A tryptophan on a helix of the target, dihydrofolate reductase from Wellingtonvirus, marks a site where hydrophobic side chains meet strands and charged loops. A minibinder of 75 residues is modelled against this surface, mainly through its first helix.

Target: MKITVIAAVDNQWGLGKDNKLAWRLPRDFQWFKEQTMGKMVVMGRKTFESIGSKPLPNRRNWVITRDSRNVVPAQGTEYGVGIITKPDELLLIADSWKEKEVVIIGGAEVYEMFLEHADRILITHVDTEIEGGADAVFPQFDRNLYNQRSLLHVPADDKHAHDFTVVEYTKK

Starting binder: NEEIKKVEKQLLKTRIDLFQFMFKRAELIDDRKAGESGKSEKYYEDELAYYNKGIKMHKQMYDYLEDLKEELEAQ

All structures and outcomes here come from computation, and no affinity has been measured. Each step mutates the reference, meaning the best binder so far, and is compared with it.

Problem: Binder L12, on the first helix, packs against target E89, L92 and I93. What does L12→F do?

Solution: Predicted binding is far weaker, and the starting design remains the reference. The variant has no reliable placement on the target, so its contacts are unknown. The rigid ring may fit poorly where leucine meets the target helix.

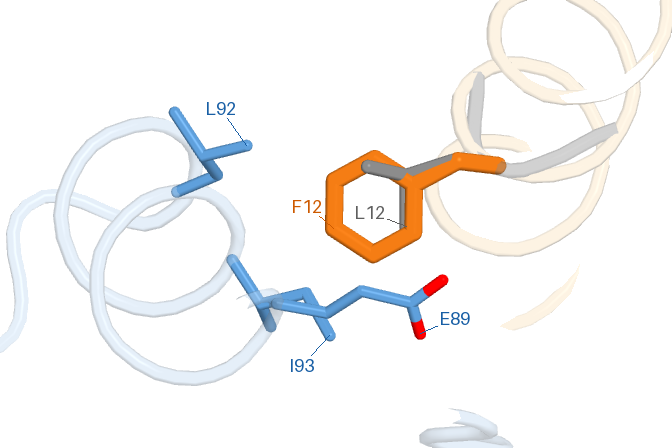
L12→F is overlaid on the earlier pose, with the old side chain gray, the new one orange and target E89, L92 and I93 blue. In every panel, a dashed line is a polar contact in that particular model; some don't hold up in repeat predictions, and the text doesn't count them.

Problem: Binder F19 lies against target R60, W62, G80, V81, G82 and W97. How does L12→A + F19→M, which changes it along with that leucine, fare?

Solution: It ranks far worse and is dropped, with no trustworthy pose to inspect. Lost hydrophobic packing is a plausible cause, though neither mutation can be singled out.

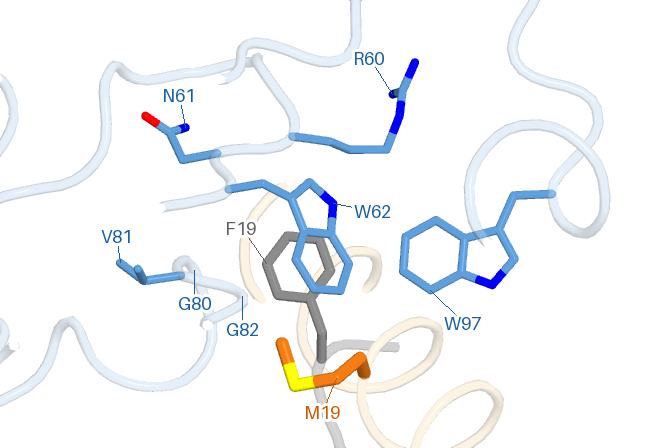
F19→M is shown among target R60, W62, G80, V81, G82 and W97.

Problem: On the binder's second helix, E66 only grazes target S68 and R69. What follows from E66→Y?

Solution: Predicted affinity increases, and this becomes the reference. Y66 hydrogen-bonds to target D67 and rests against R69, while binder D63 gains a salt bridge to that arginine. The ring probably gives the arginine a broader surface to lie on.

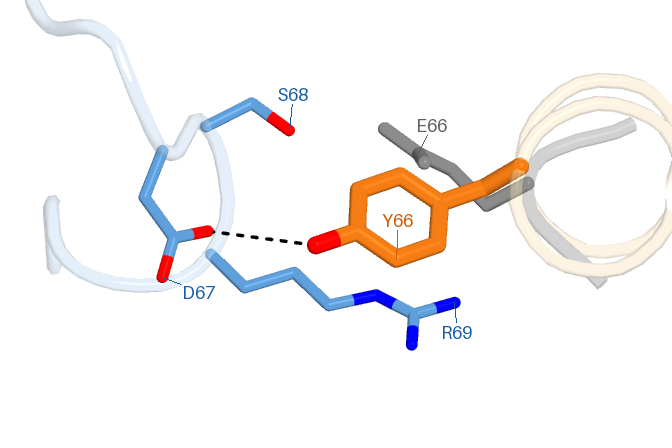
E66→Y appears beside target D67, S68 and R69.

Problem: Binder F19 covers the patch around target W62 and W97, and Y66 meets target D67 and R69. What happens with F19→L + Y66→Q?

Solution: Computed binding goes down sharply, so both rings stay. L19 reaches only the tryptophans, and Q66 makes no lasting contact. The binder shifts, and its E8 and L12 lose contacts with target K86, E89 and L92, although some new ones form elsewhere. Either mutation could be responsible.

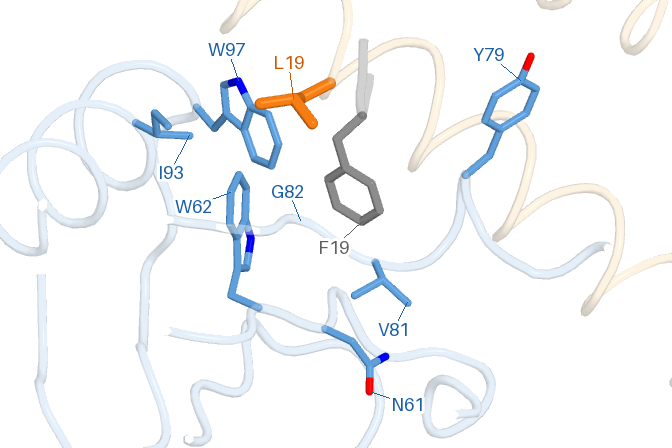
F19→L is drawn with target W62, V81, G82 and W97.

Problem: Binder E8 forms a salt bridge with target K86. Binder R15 forms another with target E89 and hydrogen-bonds to T85 and the backbone of I83. Where does E8→D + R15→V rank?

Solution: Far worse than the reference, which stands. No dependable pose emerges. Aspartate may be too short for its partner, and valine has no polar side-chain atoms and suits helices poorly, but these effects cannot be separated.

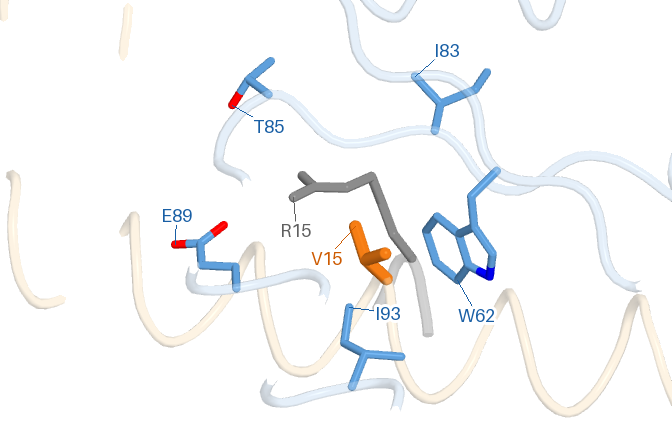
R15→V is shown near target I83, T85 and E89.

Problem: Binder K33 has no persistent partner on the target, while Y62, on the second helix, touches and hydrogen-bonds to target S68. What is the effect of K33→E + Y62→L?

Solution: Predicted affinity decreases greatly, and the pair is discarded. Neither new residue holds a contact, and binder D63 and Y66 lose theirs with the target loop carrying R69. The tyrosine may help seat the second helix, although the charge reversal could also contribute.

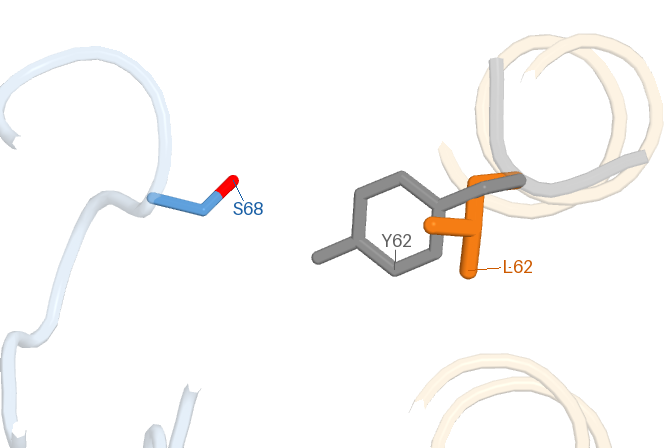
Y62→L is pictured with target S68.

Problem: Binder F19, midway along the first helix, contacts target R60, W62, W97 and the stretch from G80 to G82. What does F19→N do on its own?

Solution: Predicted binding is much weaker, and phenylalanine is kept. The variant cannot be placed with any certainty. A small polar amide is probably a poor substitute for a ring on this largely hydrophobic patch.

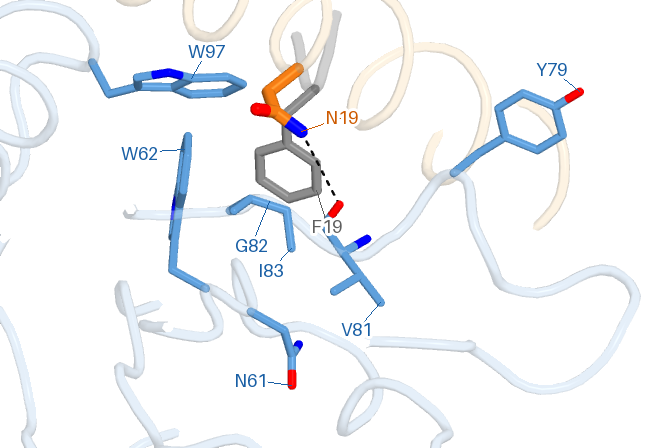
F19→N is shown with target W62, V81, G82 and W97.

Problem: Binder Q20 rests against target W97. How does predicted binding respond to Q20→W?

Solution: It stays about level, and the reference keeps glutamine. W20 touches the same tryptophan and finds no further partner, which suggests that extra bulk adds little here.

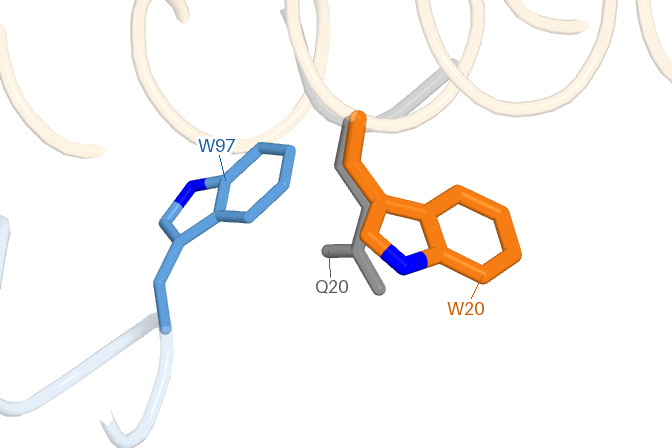
Q20→W is drawn next to target W97.

Problem: Farther along the first helix, binder A26 sits against the target loop residues E78 and Y79. What comes of A26→F?

Solution: The variant ranks far worse and is set aside. F26 reaches target P55, T77, Y79 and G80, but the binder moves. Its E8 loses target K86, its L12 loses target I93, and its R15 no longer packs against target I83. The ring likely needs more room than the loop allows and levers the helix out of place.

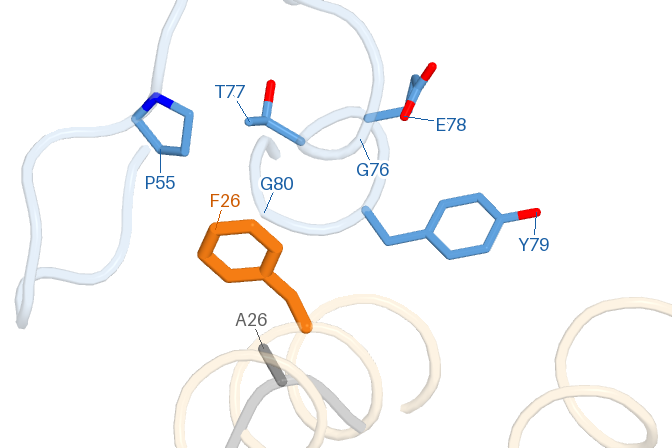
A26→F appears among target P55, T77, E78, Y79 and G80.

Problem: Binder Y62 has both packing and a hydrogen bond with target S68. How does Y62→N compare?

Solution: Computed binding goes down steeply, leaving the reference as it is. N62 only brushes the serine. This single mutation shows that the position matters in itself. Since the leucine variant also fared badly, the reach of the ring and its hydroxyl may be what counts.

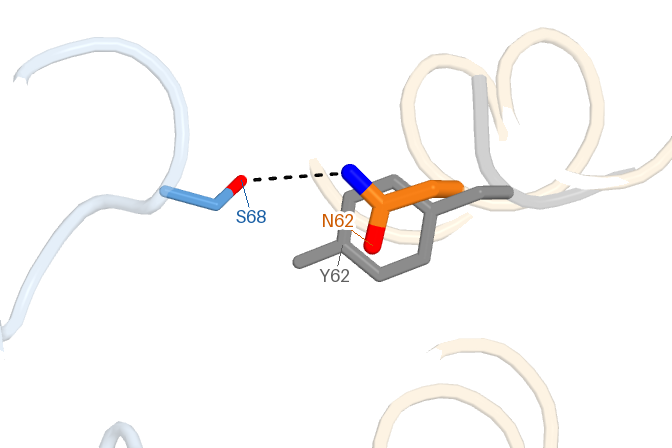
Y62→N is shown beside target S68.

Problem: Binder Q20 meets target W97, and binder A26 meets target E78 and Y79. What is the result of Q20→G + A26→G?

Solution: Predicted binding is stronger, and both glycines enter the reference. G20 has little contact with target W97, while the backbone of G26 hydrogen-bonds to target Y79. Binder Y66 loses its hydrogen bond to target D67. Glycine usually costs a helix stability, but here it may let the target loop come closer. That would fit the result with F26, though neither glycine is tested alone.

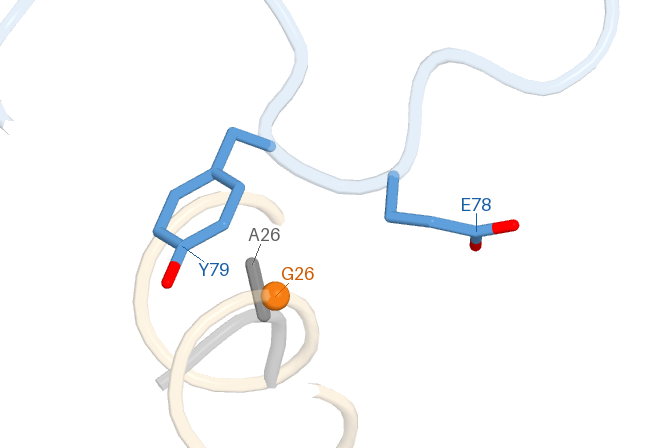
A26→G is pictured with target E78 and Y79.

Problem: Binder F19 occupies the patch by target W62, and a turn later binder F23 lies against target R60, Y79 and W97. What does F19→L + F23→I bring?

Solution: A large decrease in predicted affinity, so neither mutation is kept. L19 and I23 retain most of the old partners, but both lose target R60. Binder R15 lets go of target T85, while binder I16 picks up target W97. Flat rings may cover the arginine and tryptophans better than branched side chains do, but the share of each mutation is unknown.

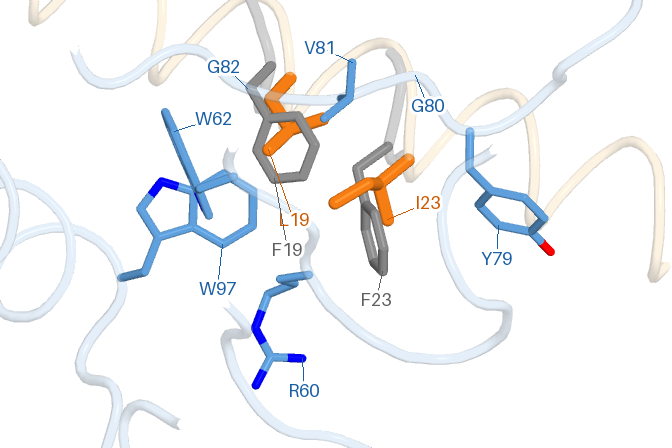
F19→L + F23→I is drawn with target R60, W62, Y79 and W97.

Problem: Binder R15 hydrogen-bonds to target T85 and the I83 backbone, and pairs with target E89. What happens when R15→E reverses its charge?

Solution: Computed binding is essentially unchanged, and the reference retains arginine. E15 gives up target T85 and E89 but keeps the packing and backbone hydrogen bond at I83, and binder Y66 regains its bond to target D67. The backbone bond, which a valine side chain cannot make, may matter more than the charge.

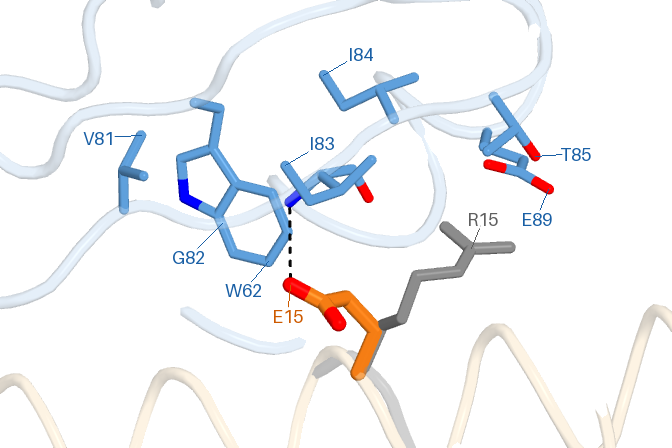
R15→E appears near target I83, T85 and E89.

Problem: Binder F23 touches target R60, Y79 and W97, and binder I29 touches target E78. How does F23→W + I29→V fare?

Solution: It ranks better and takes over as the reference. W23 keeps those partners and adds target R59. V29 still meets target E78, and binder R25 now lies against that glutamate and hydrogen-bonds to its backbone. The wider ring may cover more of the arginines, or the smaller valine may make room for R25; the step does not distinguish them.

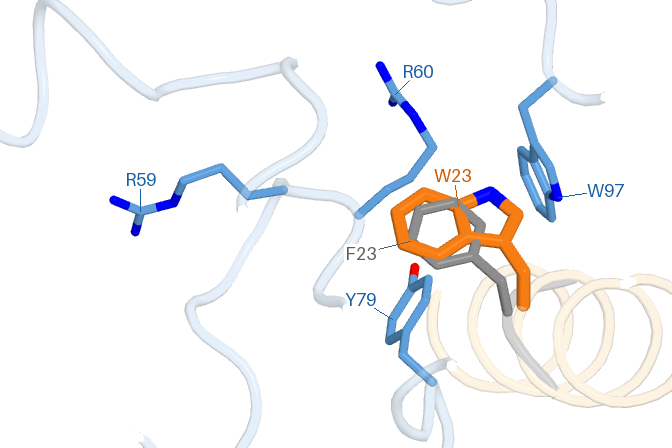
F23→W is shown among target R59, R60, Y79 and W97.

Problem: Binder W23 spans target R59, R60, Y79 and W97, while binder Y66 leans on target R69. What follows from W23→Y + Y66→H?

Solution: Predicted affinity decreases, and the reference holds. H66 stays against target R69 and adds a hydrogen bond to it, but Y23 does not reach target R59, and binder R25 loses its packing and backbone bond at target E78. The smaller ring at position 23 is a plausible cause, though histidine may share the responsibility.

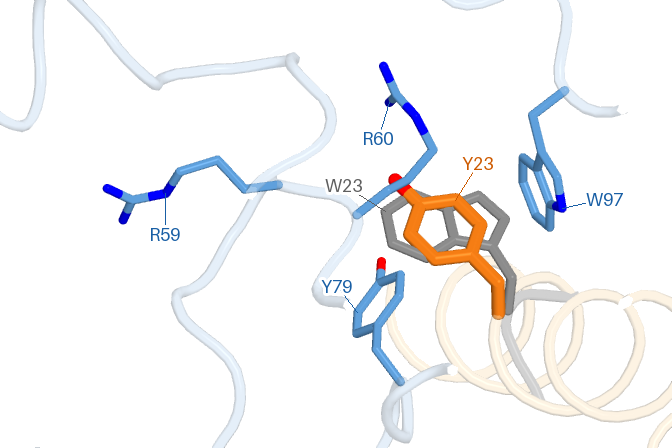
W23→Y is drawn with target R59, R60, Y79 and W97.

The best design overall carries Q20→G + F23→W + A26→G + I29→V + E66→Y. It ranks far better than the start, and its interface is predicted with confidence.

Final binder: NEEIKKVEKQLLKTRIDLFGFMWKRGELVDDRKAGESGKSEKYYEDELAYYNKGIKMHKQMYDYLYDLKEELEAQ

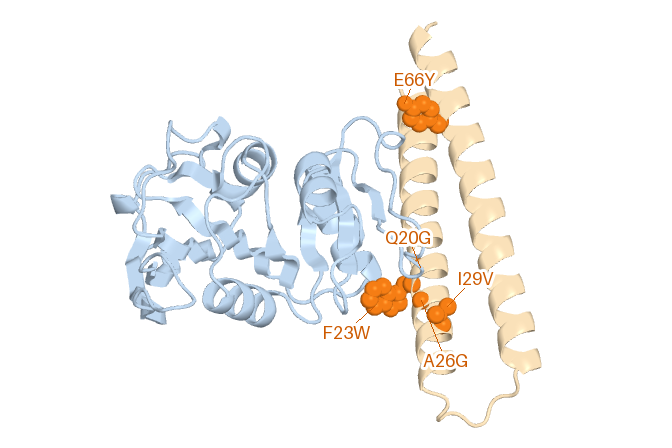
The whole final complex is shown with the target pale blue, the binder pale orange and the side chains that differ from the start as orange spheres.

The predictions favor a first helix with an aromatic center: binder F19 on the patch around target W62 and W97, and binder W23 against target R59, R60, Y79 and W97. Toward one end, they favor leucine at binder position 12 against the target helix, near the salt bridge from binder E8 to target K86. Position 15 accepts arginine or glutamate, both of which hydrogen-bond to the backbone of target I83. Toward the other end, position 26 does best when tiny, with binder R25, V29 and D30 engaging target E78 and Y79 around it. Position 20 tolerates very different sizes.

On the second helix, the predictions favor tyrosines at binder positions 62 and 66, facing target S68 and R69, with binder D63 and D67 pairing with that arginine. They disfavor phenylalanine at 12 or 26 and non-aromatic replacements at 19 or 62, all of which appear only in variants that rank far worse.